Shaping a minibinder against a bacterial PTS EIIB domain

The surface this binder covers is built around one helix of the target, a bacterial PTS EIIB type-2 domain-containing protein. The helix presents leucines, methionines and a glycine, with polar residues farther along, and a neighbouring loop adds an isoleucine. The binder is a helical protein of 63 residues. Every structure and outcome here is a plausible guess from computation, and none has been measured.

Target: MKVSKIMCACGSGLGSSLMVEMNIQDVLKKMGIEGISVSHSTTSDVKPGAADLFVVGRDLADFIKDVPEEQIIVLQNIIDKNELEEKLREKNIEA

Starting binder: NNLSRRDYQLIDSIEKLMKWLRKHKDEGTELVRDTFDIAYELASQLPKKVARRYKRKLDRIAQ

A model of the two together, with the target as the first chain:
């Protein structure tokens, strides 16, 4: 899928969202992918069209109803970079 | 040693947050405060001796 912008969010706050953003940037670098904007956000910013891909903690999964499932990654464990890498690779991301 | 796979994941996350905090701690933003809060929360999930060590490091940054 073609991705220009990734947005991440957690119900536990902006600090947790920042942590997930840092992990996304590390994984994209490892995958050799450049040119993707990654931002952390609040729960209220997770809306259709706000990004091409949304990476959210499990605590927000039930609150995201209007975004197509193919544009959502739900992390069961937000500190697990291996889970994140696996799920990002499954999307076949192109910048 | 007695550290679990989850403990190493916690430590990795705390180390990244501390690196970011060292650069941004004086910005006086809600993001900085929230980032300190999550770092302390993650540290609290580690075994007691390791948790105390990371909390002292965080205290030093927060000065």
């Amino acid at each position: 899928m073609k991705v220009s912008k990734i947005m991440c969010a957690c119900g536990s706050g902006l600090g947790s969202s920042l942590m997930v953003e840092m992990n996304i940037q590390d994984v994209l670098k490892k995958m050799g992918i450049e040119g993707i904007s990654v931002s952390h956000s609040t729960t209220s910013d997770v809306k259709p069209g706000a990004a091409d891909l949304f990476v959210v903690g499990r605590d927000l999964a039930d609150f995201i109803k209007d975004v197509p499932e193919e544009q959502i990654i739900v992390l069961q464990n937000i500190i697990d970079k291996n889970e994140l890498e696996e799920k990002l690779r499954e999307k076949n991301i192109e910048a | 040693n007695n550290l679990s796979r989850r403990d190493y994941q916690l430590i990795d996350s705390i180390e990244k947050l501390m690196k970011w905090l060292r650069k941004h701690k004086d910005e006086g933003t809600e993001l900085v405060r929230d980032t300190f809060d999550i770092a302390y929360e993650l540290a609290s999930q580690l075994p007691k001796k390791v948790a105390r060590r990371y909390k002292r490091k965080l205290d030093r940054i927060a000065q």

On the binder's first helix, Leu10 rests against target Ile79, Ser13 and Leu17 meet target Met19, and Trp20 covers target Leu18 and Met22. Binder Lys16 lies along target Met22 and forms a salt bridge with target Asp26, close to the like charge of target Lys81. On the second helix, Leu31 meets target Leu14 and Leu18, and Ile38 sits over target Gly15. Each round mutates the best design so far.

Round 1 combines W20N, D34L and T35K. In silico, they should sharply lower affinity for the target, and they are dropped. Binder Asp34 and Thr35 only graze the target, whereas Trp20 covers two hydrophobic side chains, so losing its ring is a natural suspect. However, the variant cannot be placed on the target with confidence, and the three effects cannot be separated.

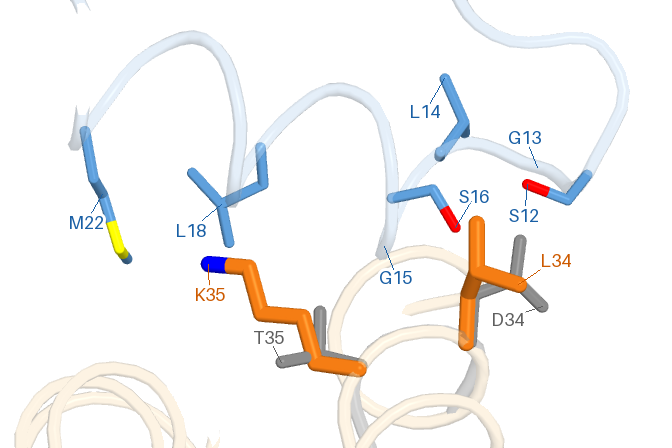
D34L and T35K laid onto the earlier pose near target Leu14, Gly15 and Leu18, with old side chains gray, new ones orange and target residues blue. Each close-up shows one of several predicted models, with close polar atoms joined by dashes; a bond that most other predictions lack is treated as absent in the text.

Round 2 tries I38T. Given this mutation, we would expect improved binding, and it is carried forward. Threonine is branched like isoleucine and still rests on target Gly15, but it adds a hydrogen bond to the backbone of target Ser16. Glycine leaves the nearby main chain accessible, which probably suits a small side chain with a hydroxyl. Elsewhere, binder Arg6 settles against target Ile79.

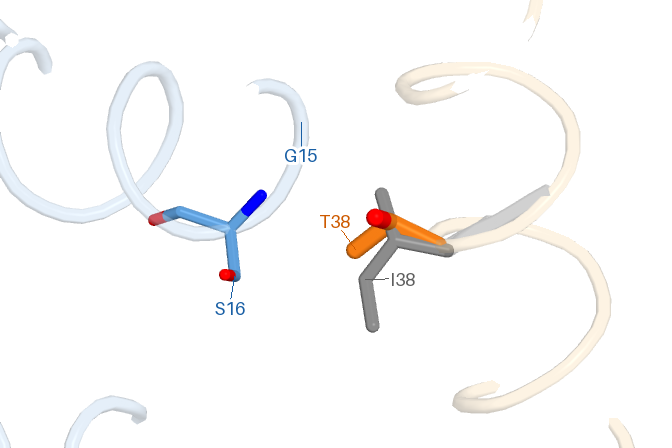
I38T beside target Gly15 and Ser16.

Round 3 brings R6N, L31R and D34T. Against the target, this variant is predicted to perform far worse than the best design so far. Binder Asn6 only brushes target Ile79, Arg31 keeps target Leu14 but loses Leu18, and Thr34 remains marginal. A positive charge beside the target's leucines may be costly, though no single mutation can be blamed.

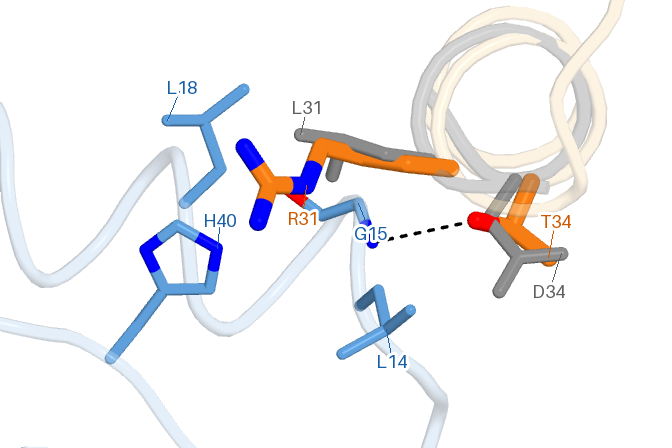
L31R and D34T with target Leu14, Gly15, Leu18 and His40.

Round 4 sets S13N against the best design so far: the variant is predicted to bind much more tightly, and it is kept. Binder Ser13 contacts target Met19. Asparagine preserves that contact, reaches target Ile79, and hydrogen bonds to both target Asn23 and the backbone of Ile79. An amide can donate and accept hydrogen bonds, and here it seems to bridge the target's helix and loop. Binder Lys16 also gains a hydrogen bond to target Asn23, while binder Glu30 and Asp34 close against target Leu14.

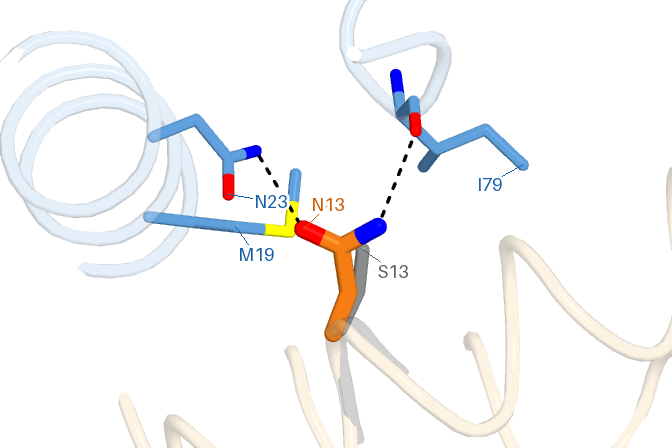
S13N among target Met19, Asn23 and Ile79.

In round 5, introducing R6V has essentially no effect on predicted binding, so Arg6 stays. The shorter valine hardly reaches target Ile79, and binder Lys16 loses its hydrogen bond to target Asn23. Neither contact appears to contribute much.

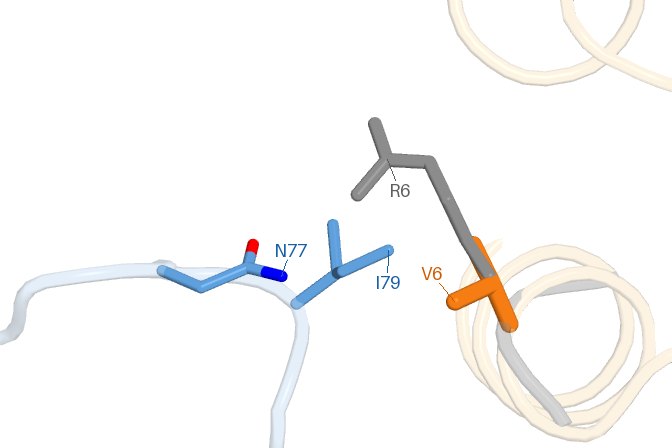
R6V near target Asn77 and Ile79.

Round 6 joins K16R, E30V and T35D, which by computation should greatly reduce affinity. Beforehand, binder Lys16 engages target Met22, Asn23 and Asp26, Glu30 touches target Leu14, and Thr35 skims target Gly15 and Leu18. The variant has no reliable bound arrangement, so contacts cannot explain the loss. Arginine may fit poorly, or aspartate may bring a charge too near a hydrophobic surface.

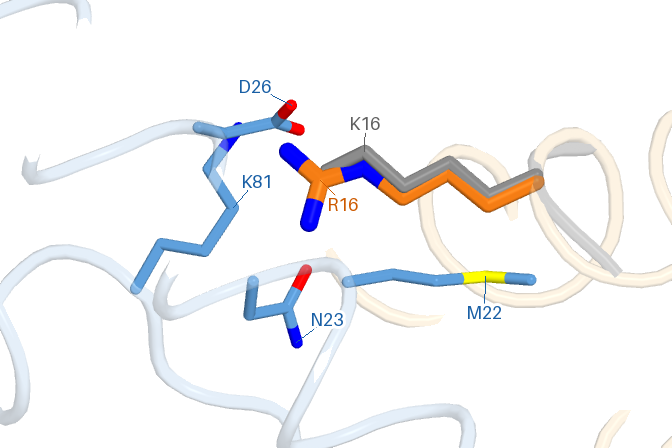
K16R laid onto the earlier pose, with target Met22, Asn23, Asp26 and Lys81.

Round 7 takes W20N alone, and the expected binding is diminished. Tryptophan spreads a broad ring over target Leu18 and Met22, which the small, polar asparagine scarcely reaches. Binder Glu30 and Asp34 also lose their hold on target Leu14. Reduced hydrophobic burial is the likely cause, and it may account for part of the larger loss in round 1.

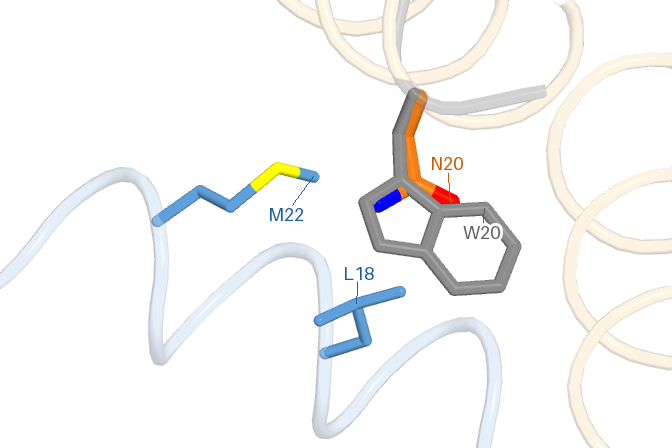
W20N opposite target Leu18 and Met22.

Round 8 makes D12S, K16I and L42H, and the modelled variant fares far worse than the best design so far. Binder Ser12 gives up the salt bridge that Asp12 makes with target Lys81. Ile16 still touches target Met22 but cannot make lysine's polar links to target Asn23 and Asp26. Binder His42 gains contact with target Met19, and Thr35 with target Leu18, while Thr38 loses target Ser16. The new packing apparently fails to make up for the polar contacts lost together.

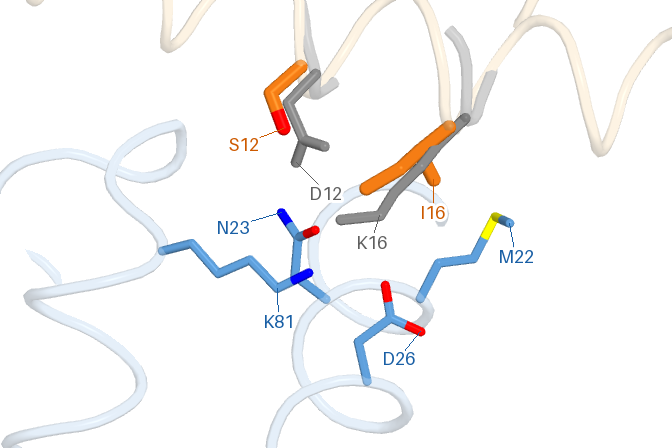
K16I and D12S with target Met22, Asn23, Asp26 and Lys81.

Round 9 compares L17K with the best design so far: predicted binding is much weaker. Binder Leu17 lies against target Met19, in the middle of the hydrophobic face. A lysine there would probably have to shed water and bury its charge without a partner. This remains an inference, since no dependable placement emerges for the variant.

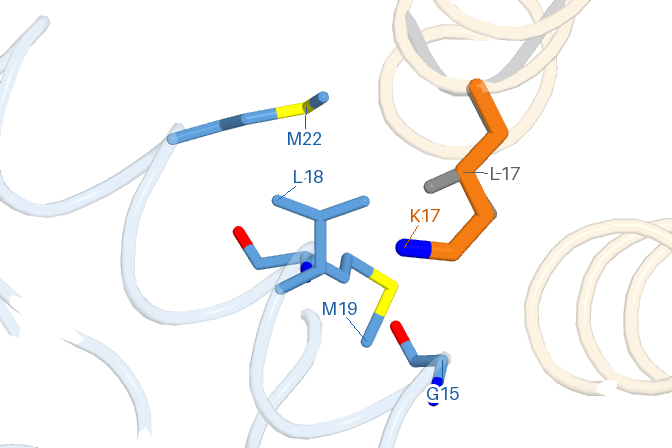
L17K laid onto the earlier pose, with target Gly15, Leu18, Met19 and Met22.

In round 10, putting L42F into the binder leaves computed binding about the same, and Leu42 stays. Leucine only skirts target Met19 and Ile79, while the larger phenylalanine leans on both. Binder Lys16 meanwhile trades its hydrogen bond to target Asn23 for simple contact. Added hydrophobic contact does not automatically make a better design.

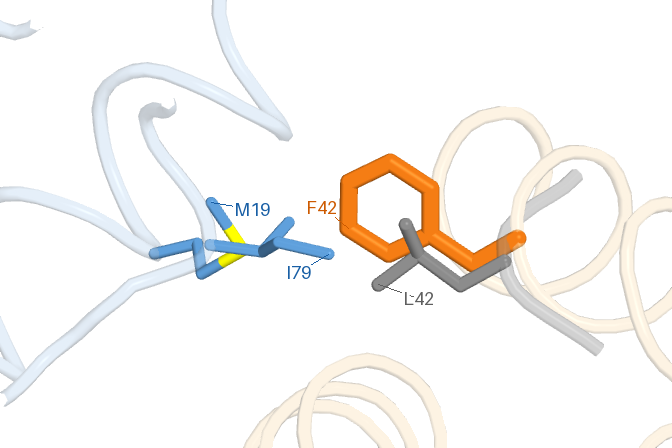
L42F beside target Met19 and Ile79.

Round 11 tests E30L, which in silico should not alter affinity, so Glu30 stays. The glutamate lies against target Leu14, whereas leucine finds no lasting contact despite being hydrophobic. This contact therefore looks dispensable.

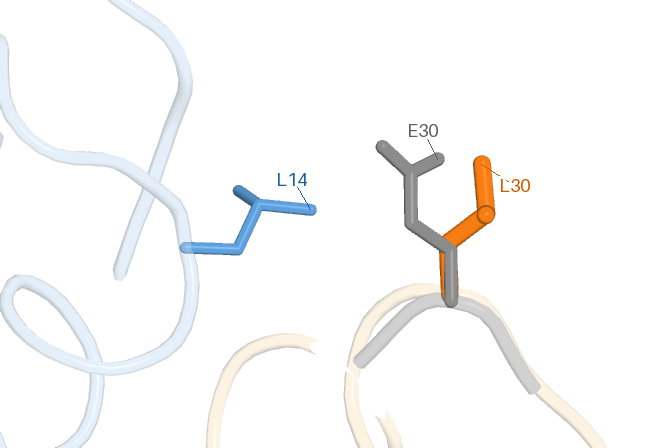
E30L near target Leu14.

Round 12 combines R6N, Q9M and L31Q. Given these, binding is expected to improve, and all three are carried forward. Binder Asn6 largely withdraws from target Ile79, and Met9 lies against target Ile79 and Asp80, as Gln9 does. Binder Gln31 gives up target Leu18 but stays against Leu14, adding hydrogen bonds to that residue's backbone and to target His40.

Those bonds are an attractive explanation, although methionine may also suit the target's isoleucine better than glutamine does. Arg31 in round 3 loses the same Leu18 contact without gaining these bonds, which suggests that a neutral amide fits this edge better than a long, charged side chain.

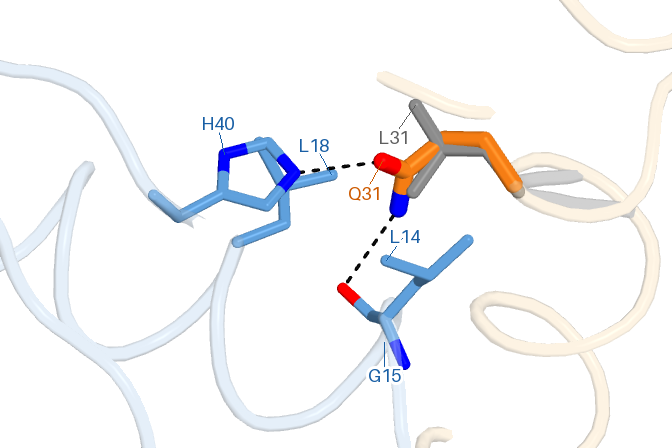
L31Q with target Leu14, Gly15, Leu18 and His40.

In round 13, the D12E variant is predicted to perform on par with the best design so far, and Asp12 stays. Either acid forms a salt bridge with target Lys81, whose flexible side chain presumably accommodates the difference in length.

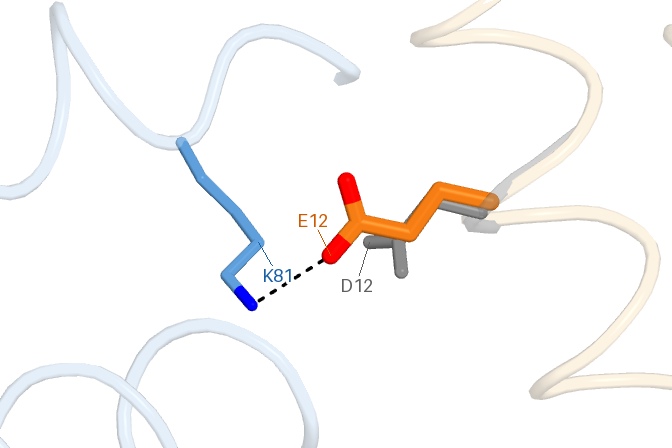
D12E beside target Lys81.

Round 14 weighs K16D against the best design so far: the variant is computed to bind far more weakly. Aspartate gains a salt bridge with target Lys81, but it faces the like charge of target Asp26 and loses lysine's contacts with target Met22 and Asn23. Binder Gln31 also loses its bond to the backbone of target Leu14. Lysine probably suits this position because its long hydrocarbon stem covers the methionine while its tip pairs with Asp26.

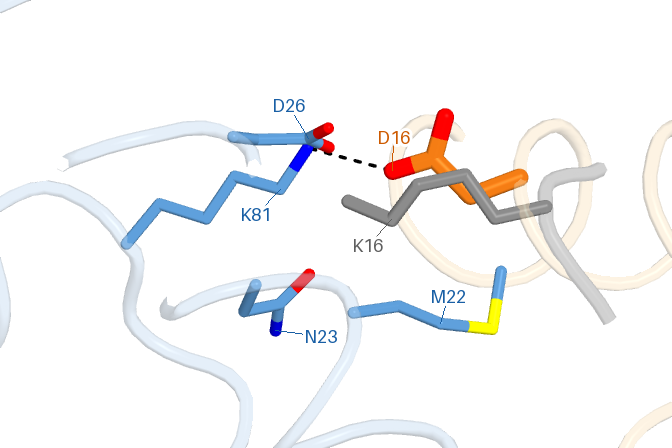
K16D among target Met22, Asn23, Asp26 and Lys81.

In round 15, D12S introduced alone has no appreciable effect on modelled binding and is not kept. The salt bridge to target Lys81 disappears, as do binder Lys16's hydrogen bond to target Asn23 and binder Trp20's contact with target Met22. The bridge thus seems optional, which points to K16I, L42H or the combination as the trouble in round 8.

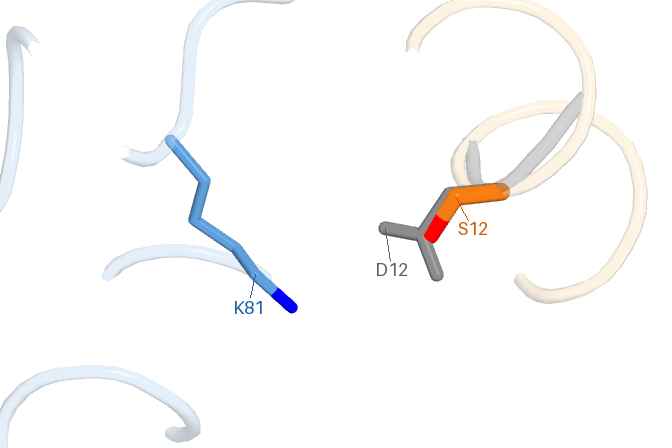
D12S near target Lys81.

Round 16 applies the reversal N6R, which by prediction should leave affinity unchanged, so Asn6 stays. Arginine restores contact with target Ile79 to no evident benefit. The gain in round 12 therefore probably comes from Q9M, L31Q or both.

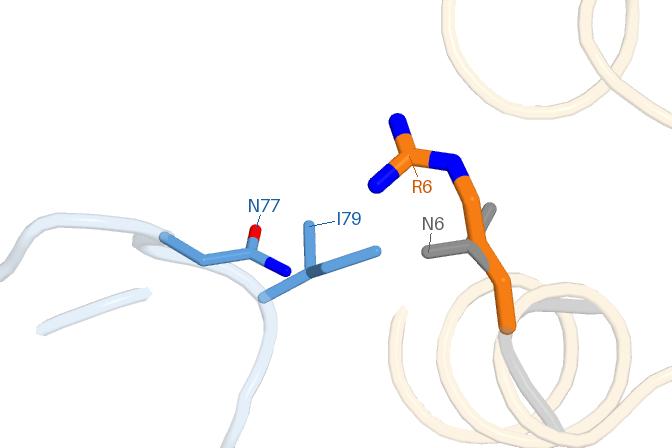
N6R beside target Asn77 and Ile79.

Round 17 makes R5N, and expected binding is unaltered, so Arg5 stays. The arginine only grazes target Asn82, and asparagine makes no persistent contact, as befits a position at the fringe of the interface.

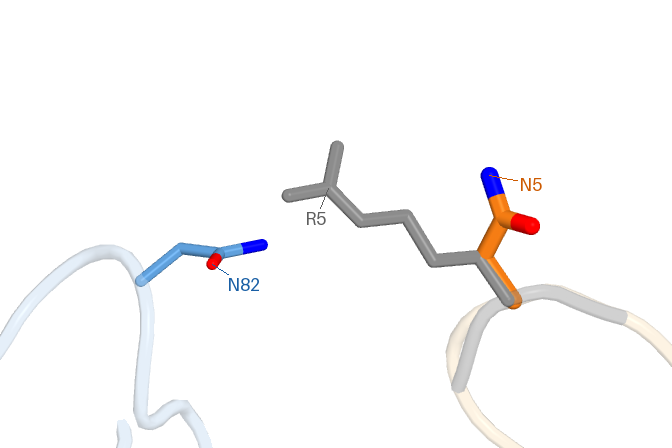
R5N near target Asn82.

The best design overall is that of round 12, carrying R6N, Q9M, S13N, L31Q and I38T. It is predicted to bind far better than the starting binder, with a confidently modelled interface.

Final binder: NNLSRNDYMLIDNIEKLMKWLRKHKDEGTEQVRDTFDTAYELASQLPKKVARRYKRKLDRIAQ

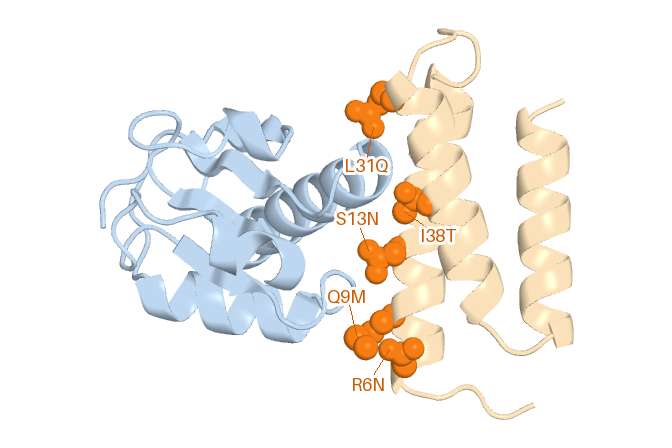
The whole final complex, with the target pale blue, the binder pale orange and side chains that differ from the start as orange spheres.

The predictions favor a hydrophobic centre bordered by well-placed polar groups. In the centre, binder Leu17 meets target Met19, a large ring at position 20 covers target Leu18 and Met22, and Leu10, which is never varied, meets target Ile79. Around it, they favor an amide at binder position 13 to link target Asn23 with the Ile79 backbone, a small hydroxyl side chain at 38 for the backbone of target Ser16, and lysine at 16 to span target Met22 and Asp26. Binder Gln31, bonding to target Leu14 and His40, and Met9 are favored together, with their shares unresolved.

Binder positions 5, 6, 12, 30 and 42 tolerate the single mutations tried, with no predicted gain. The predictions argue against a charge at binder position 17, a small polar residue at 20 and an acid at 16. Less certainly, because these appear only alongside other mutations, they also disfavor isoleucine or arginine at 16 and arginine at 31.